Scientist: The target is a pentatricopeptide repeat-containing protein from Pentapetalae: MVSARNVFDKMRDRNVVSWTAMISRYVKGACYEDGLMVFLGMRQAGFRANQFGYGSALRACTGLRCFDVGKQGQGCIAKGRFDENLFVQSALVDFHSKCGKIEDGRCLFEEMSVRDLVSWNAMIGGYAVQGFADDSLRMFHLMMKEGECLNLWLNF

The starting minibinder is: SDALRRRRELVAENLRAIQILLEFLLKKGDADPDDVREVQREIRKLKRVIAELDAEIAEAEAN

Modelled complex:
């Protein structure tokens, strides 16, 4: 299997699109450390990440449980004005629910205009794992009520 | 079929989160039995959804 480092080292034309695609490929394969290394390399090379690059990097930080690196990414997201992007919002909720304080994830969750299944799972699972069963149950009931009213869980 | 696999993954994560909720509700010992039953019902529903997605994925990839 050709390592992603070998492919990366051989790239002649490196741009935001190719960097982002590489990060996404690593993260989809659960190679979170490699994905984060590519992201950091992109920044060191002077390229600005887009919403997909930041979202994928946050997923990598979440998979590695790397809170400090993810917080730096969150700061960069705010400076780049990606903080209202739904893809980034969902990734931030998941990050805080698993690596940070669940209350920070809850605040971001409540600010989302559209909540996806990733963000609902992050809240329910995050509260439950941390022993806040009553909060987890309340989130479960809210998810069931919204799914029932909006019928979004049946949208294929 | 990549969309079906992605959906299956999301539903499986939802199931895992709700199973963790059930585990802690049972550990508390003071949960409302109606809440426990509702959570268990959702778990059964999600397992059926996953089985249906698995069948659809298998059918799509048999081509």
């Amino acid at each position: 299997m050709v390592s992603a480092r070998n492919v990366f080292d051989k790239m002649r034309d490196r741009n935001v699109v190719s960097w982002t695609a590489m990060i996404s490929r690593y993260v989809k394969g659960a190679c979170y450390e490699d994905g984060l290394m590519v992201f950091l390399g992109m920044r060191q090379a002077g390229f600005r990440a887009n919403q997909f690059g930041y979202g994928s990097a946050l997923r990598a930080c979440t998979g590695l449980r790397c809170f400090d690196v993810g917080k730096q990414g969150q700061g960069c997201i705010a400076k780049g004005r990606f903080d209202e992007n739904l893809f980034v919002q969902s990734a931030l909720v998941d990050f805080h629910s698993k690596c940070g304080k669940i209350e920070d994830g809850r605040c971001l969750f409540e600010e989302m205009s559209v909540r996806d299944l990733v963000s609902w799972n992050a809240m329910i699972g995050g509260y439950a794992v941390q022993g806040f069963a009553d909060d987890s149950l309340r989130m479960f009931h809210l998810m069931m009520k919204e799914g029932e009213c909006l019928n979004l869980w049946l949208n294929f | 079929s990549d969309a079906l696999r992605r959906r299956r993954e999301l539903v499986a994560e939802n199931l895992r989160a709700i199973q963790i909720l059930l585990e802690f509700l049972l550990k508390k010992g003071d949960a409302d039995p109606d809440d426990v039953r509702e959570v268990q019902r959702e778990i059964r529903k999600l397992k059926r959804v996953i089985a249906e997605l698995d069948a659809e994925i298998a059918e799509a990839e048999a081509n």

Colleague: All structures and binding effects here are predicted by computation, not measured in a laboratory.

Scientist: What does p.Glu42Trp do in the binder's second helix?

Colleague: Predicted affinity increases, and this variant becomes the running best. Glutamate lies against target Phe140 and Met144; tryptophan keeps both and reaches Met143. A broad aromatic ring probably suits this nonpolar patch better than a charge. Elsewhere, binder Ala17 and Ile18 meet target Ile124, and the backbone of binder Leu10 gains a hydrogen bond to target Asn121.

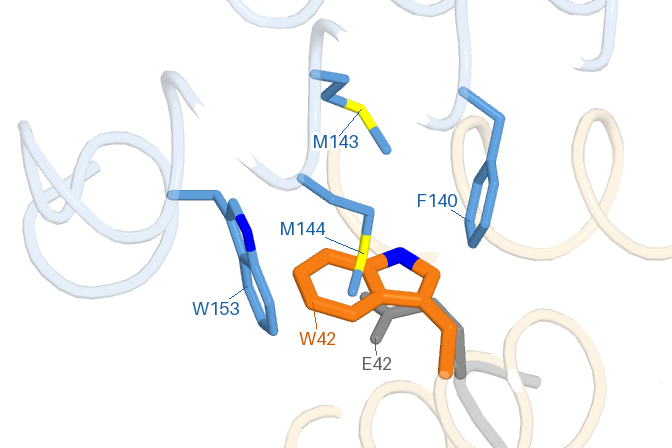
Binder p.Glu42Trp, with the old side chain gray, the new one orange, and target Phe140, Met143, Met144 and Trp153 blue. Only one of the repeated predictions is pictured each time, with dashes for its possible hydrogen bonds; the description keeps to bonds found in a majority of the models.

Scientist: With Trp42 in place, what about p.Glu13Pro in the first helix?

Colleague: Computed binding goes down. Glutamate rests against target Asn121, which proline only grazes, and binder Leu10 loses its hold on target Leu117 and Asn121. Proline lacks a backbone amide hydrogen and may distort the helix.

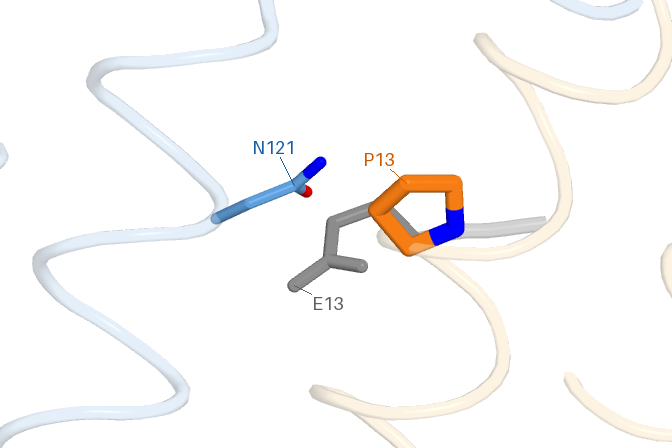
Binder p.Glu13Pro beside target Asn121.

Scientist: And p.Arg6Met, near the start of that helix?

Colleague: Predicted affinity is about the same, so Arg6 stays. Arginine has no steady partner, and methionine only brushes the target's Lys28, suggesting a peripheral position.

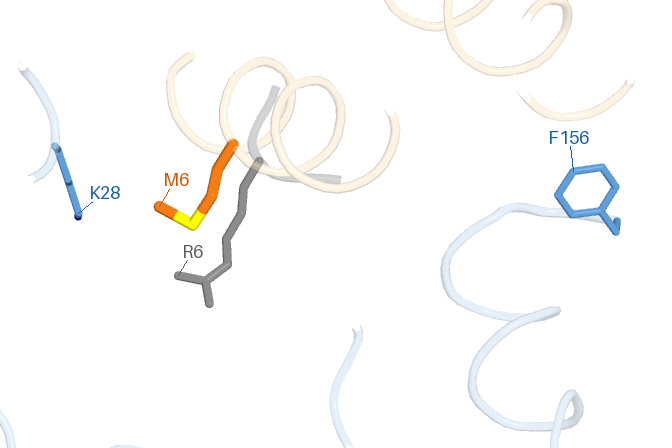
Binder p.Arg6Met with target Lys28 and Phe156.

Scientist: Next door, how does p.Arg7Tyr fare?

Colleague: Computed binding is essentially unchanged, and the mutation is not kept. Arginine lies against target Phe156 and hydrogen bonds to the backbone of target Trp153. Tyrosine keeps only the Phe156 contact, so either the bond matters little or the ring compensates for it.

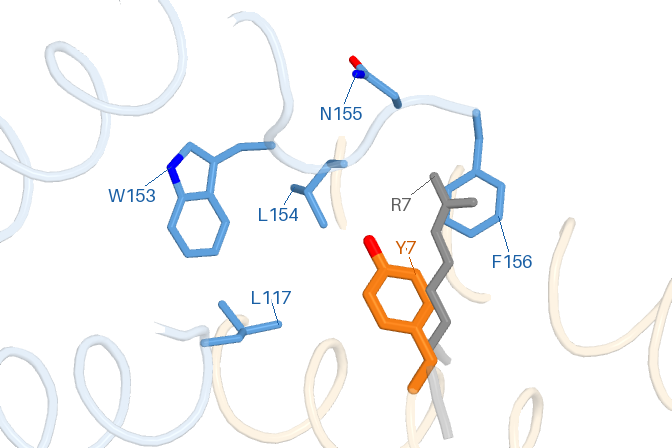
Binder p.Arg7Tyr with target Leu117, Trp153 and Phe156.

Scientist: What happens with p.Ile20Tyr, farther along the first helix?

Colleague: It is expected to be a weaker binder. Both side chains touch target Ala128 and Val129, but binder Leu10 loses target Leu117, and binder Ala17 loses target Ile124. The larger ring may disturb how the helix sits.

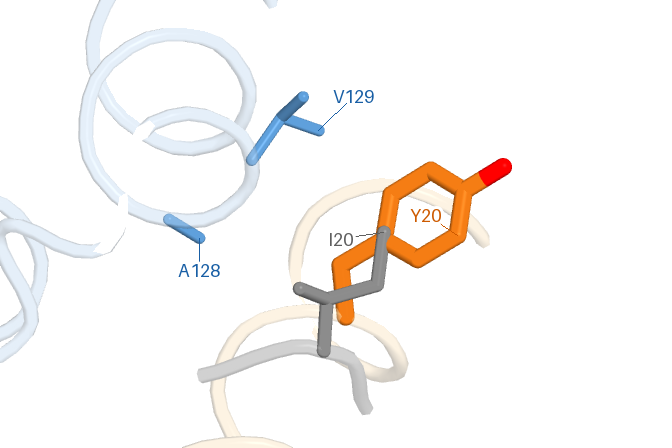
Binder p.Ile20Tyr with target Ala128 and Val129.

Scientist: How about p.Val39Trp in the second helix?

Colleague: Predicted affinity is far lower. Valine sits against target Phe140, whereas the tryptophan variant cannot be placed reliably on the target. The likely reason is too little room for so large a ring.

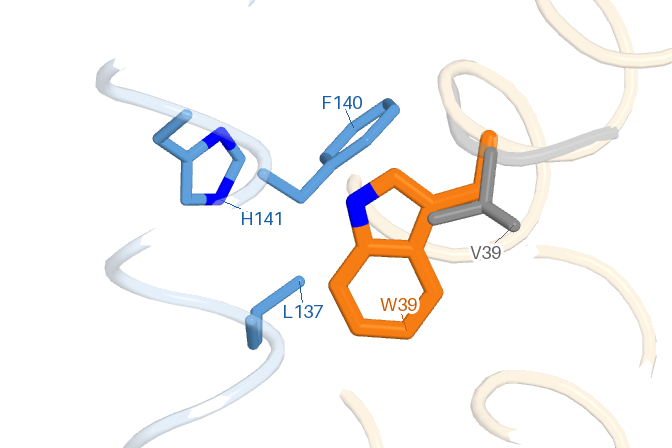
Binder p.Val39Trp overlaid on the earlier design's pose, with target Leu137, Phe140 and His141.

Scientist: What does p.Ala17Arg do in the middle of the first helix?

Colleague: The calculation strongly disfavors it. Alanine's methyl group fits against target Ile124, and with arginine no dependable arrangement emerges. A long, charged side chain is probably hard to bury where the helix comes this close.

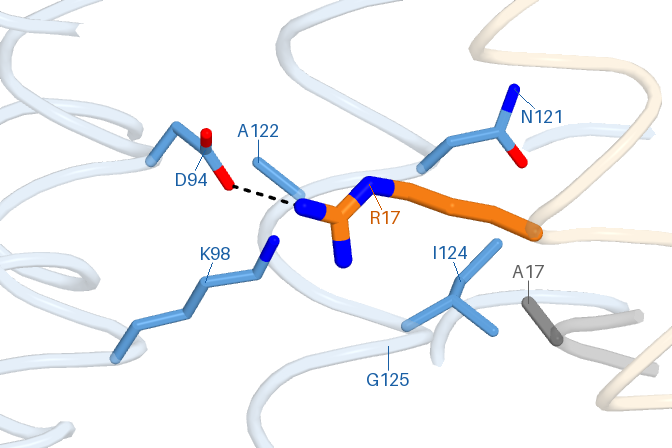
Binder p.Ala17Arg with target Asp94, Lys98, Asn121 and Ile124.

Scientist: And p.Asp35Val, early in the second helix?

Colleague: Computed binding goes down sharply. Aspartate touches target Leu137 and hydrogen bonds to target His141. The variant's placement is too uncertain to assign contacts, but valine's branched, nonpolar shape may fit poorly here.

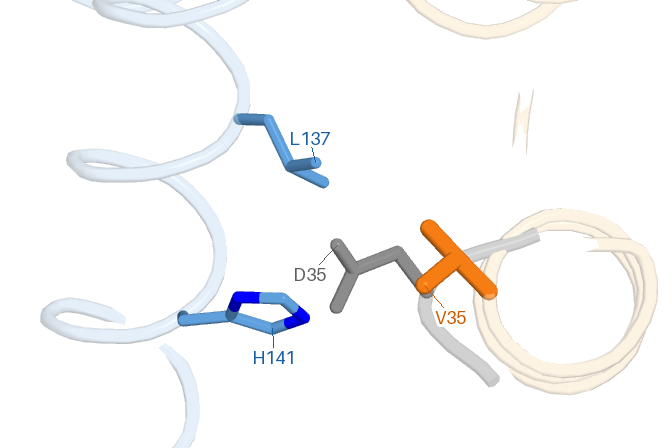
Binder p.Asp35Val with target Leu137 and His141.

Scientist: Back at binder position 7, what about p.Arg7Ala?

Colleague: This is expected to be a much weaker binder. Alanine still touches target Phe156 but loses the hydrogen bond to target Trp153. Tyrosine loses that bond too, without a predicted penalty, so a large side chain covering Phe156 may be what counts. The contacts alone don't explain the size of the drop.

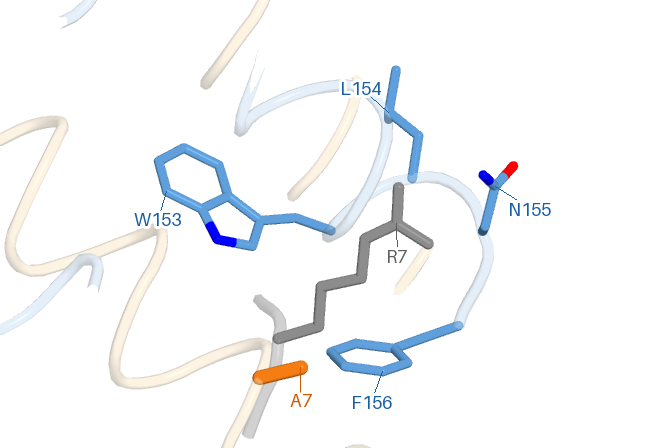
Binder p.Arg7Ala with target Trp153, Leu154, Asn155 and Phe156.

Scientist: How does p.Glu13Ser compare with the running best?

Colleague: Predicted affinity decreases. Serine hydrogen bonds to target Asn121, where glutamate rests against it. As with proline, though, binder Leu10 loses target Leu117 and Asn121, and binder Ala17 loses target Ile124. Glutamate's longer side chain may support this whole stretch, which a new hydrogen bond apparently cannot make up for.

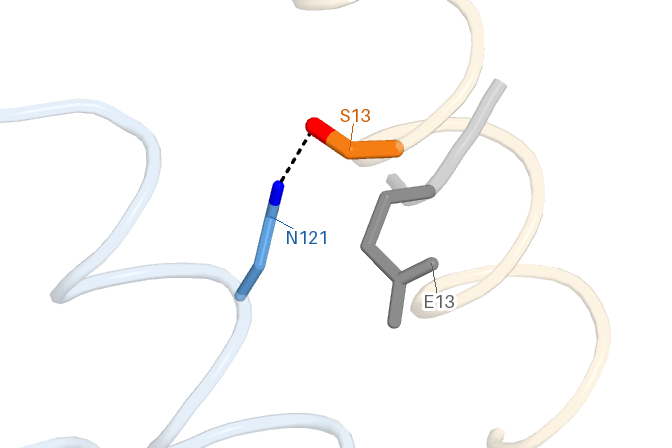
Binder p.Glu13Ser beside target Asn121.

Scientist: What about an aromatic residue at binder position 35, p.Asp35Tyr?

Colleague: It is heavily disfavored by the calculation. Aspartate's fit against target Leu137 and His141 gives way to a complex with no trustworthy geometry. The ring may simply be too bulky.

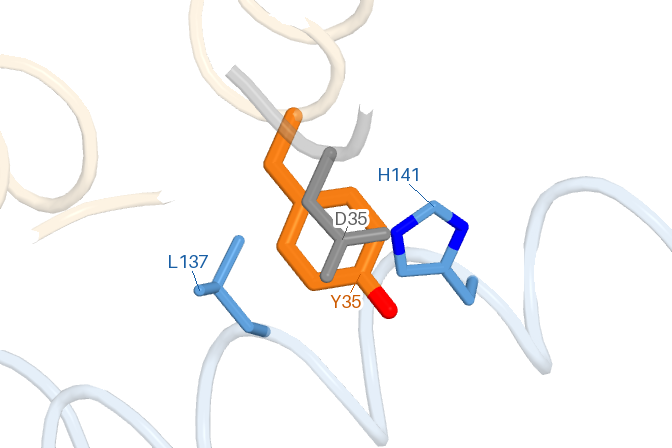
Binder p.Asp35Tyr with target Leu137 and His141.

Scientist: And p.Leu21Phe in the first helix?

Colleague: Predicted affinity decreases steeply. Leucine nestles among target Ser136, Leu137 and Phe140, while the phenylalanine variant finds no convincing position. Both residues are hydrophobic, so the wider, rigid ring is probably the difficulty.

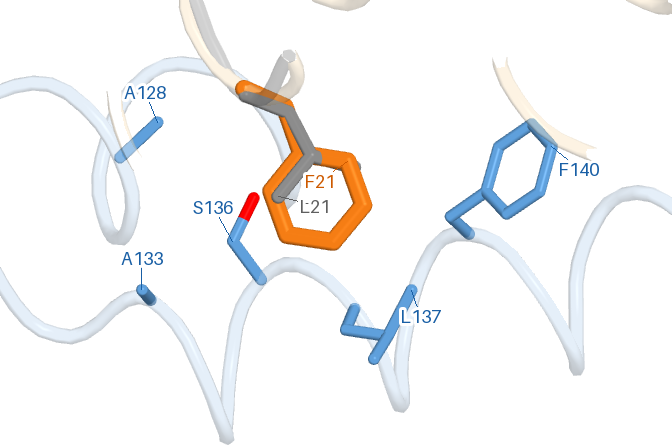
Binder p.Leu21Phe overlaid on the earlier design's pose, with target Ser136, Leu137 and Phe140.

Scientist: One turn along, what does p.Phe24Leu do?

Colleague: Computed binding goes up, and Leu24 joins Trp42 in the running best. Phenylalanine touches target Ala128 and the loop residue Gly131; leucine keeps both and adds Ala133. Binder Val11 also gains target Leu154. The smaller side chain may settle more closely against these small target residues.

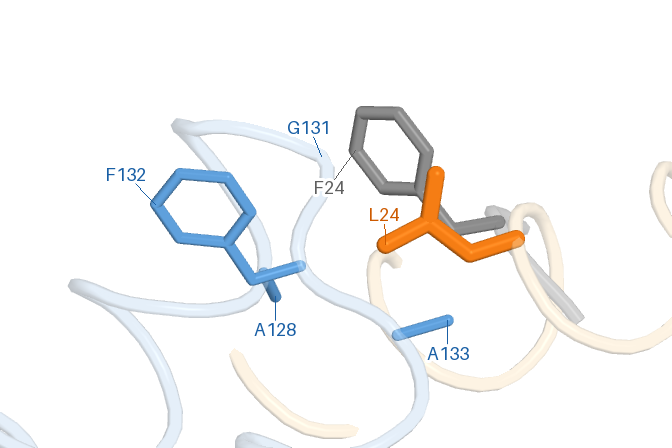
Binder p.Phe24Leu with target Ala128, Gly131, Phe132 and Ala133.

Scientist: On that background, how does p.Asp35Ser fare?

Colleague: There is little change in predicted affinity, so Asp35 remains. Serine keeps the contact with target Leu137 but loses the hydrogen bond to target His141. That bond therefore looks dispensable, at least on this background. Taken with valine and tyrosine, this suggests the position needs something small and polar.

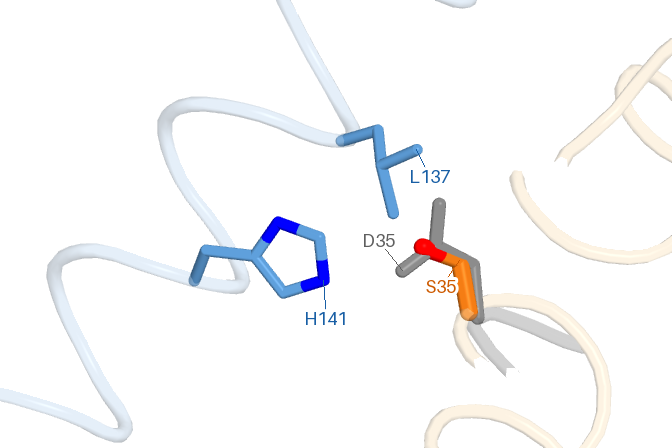
Binder p.Asp35Ser with target Leu137 and His141.

Scientist: What happens with p.Leu21Ala?

Colleague: Predicted affinity is lower. Alanine keeps target Leu137 but no longer reaches Ser136 or Phe140, and the binder shifts. New hydrogen bonds form to target Leu152 and Trp153, while binder Glu13 loses its salt bridge to target Lys98. With phenylalanine also disfavored, leucine seems to match the available space.

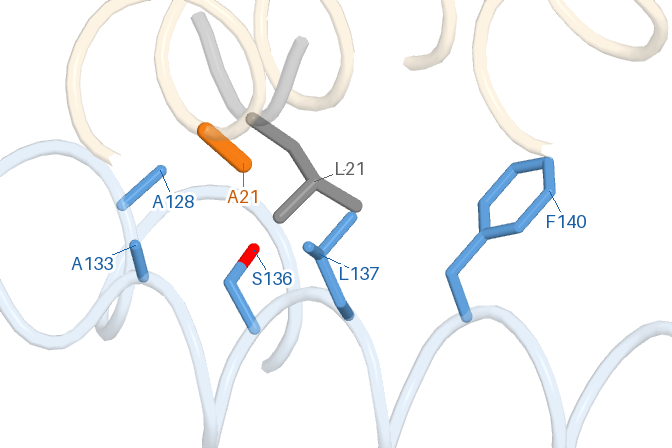
Binder p.Leu21Ala with target Ser136, Leu137 and Phe140.

Scientist: And p.Glu38Met in the second helix?

Colleague: Computed binding stays roughly level, and Glu38 is retained. Glutamate lies against target Phe140, and methionine touches His141 as well. An added contact does not guarantee a predicted gain.

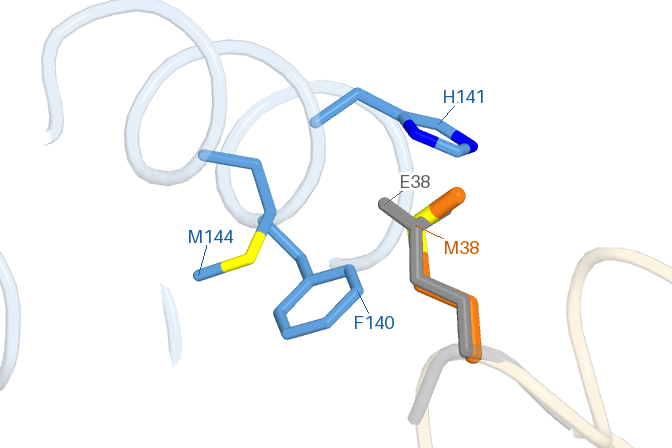
Binder p.Glu38Met with target Phe140, His141 and Met144.

Scientist: Which design comes out best overall?

Colleague: The one carrying p.Phe24Leu/p.Glu42Trp. It is expected to be a much stronger binder than the starting design, and its interface is modelled with confidence. Its sequence is: SDALRRRRELVAENLRAIQILLELLLKKGDADPDDVREVQRWIRKLKRVIAELDAEIAEAEAN

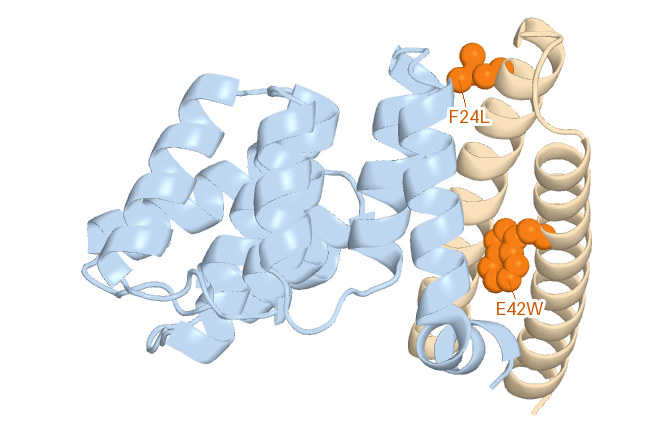
The final complex, with the target pale blue, the binder pale orange, and the side chains from p.Phe24Leu/p.Glu42Trp as orange spheres.

Scientist: So what does this target want from a binder?

Colleague: The predictions favor a hydrophobic face with carefully sized side chains. Binder Ile18, Leu21, Val39 and Trp42 gather around target Phe140. A large aromatic suits position 42, where tryptophan in the final design also reaches target Met143, Met144, Leu150 and Leu154. Elsewhere the favored binder residues are aliphatic: Ala17 against target Ile124, Ile20 and Leu24 around target Ala128, leucine at 21 and valine at 39.

Around that core, they favor a large residue at binder position 7 against target Phe156, glutamate at 13 beside target Lys98 and Asn121, and a small polar residue at 35 near target Leu137 and His141. Binder Asn14 hydrogen bonds to target Asn121, and binder Lys28 pairs with target Asp134, though no variant tests either. Binder positions 6 and 38 tolerate methionine without predicted benefit.

In the binder, the predictions argue against aromatic rings at 20, 21, 35 and 39, arginine at 17, valine at 35, proline or serine at 13, and trimming 7 or 21 to alanine.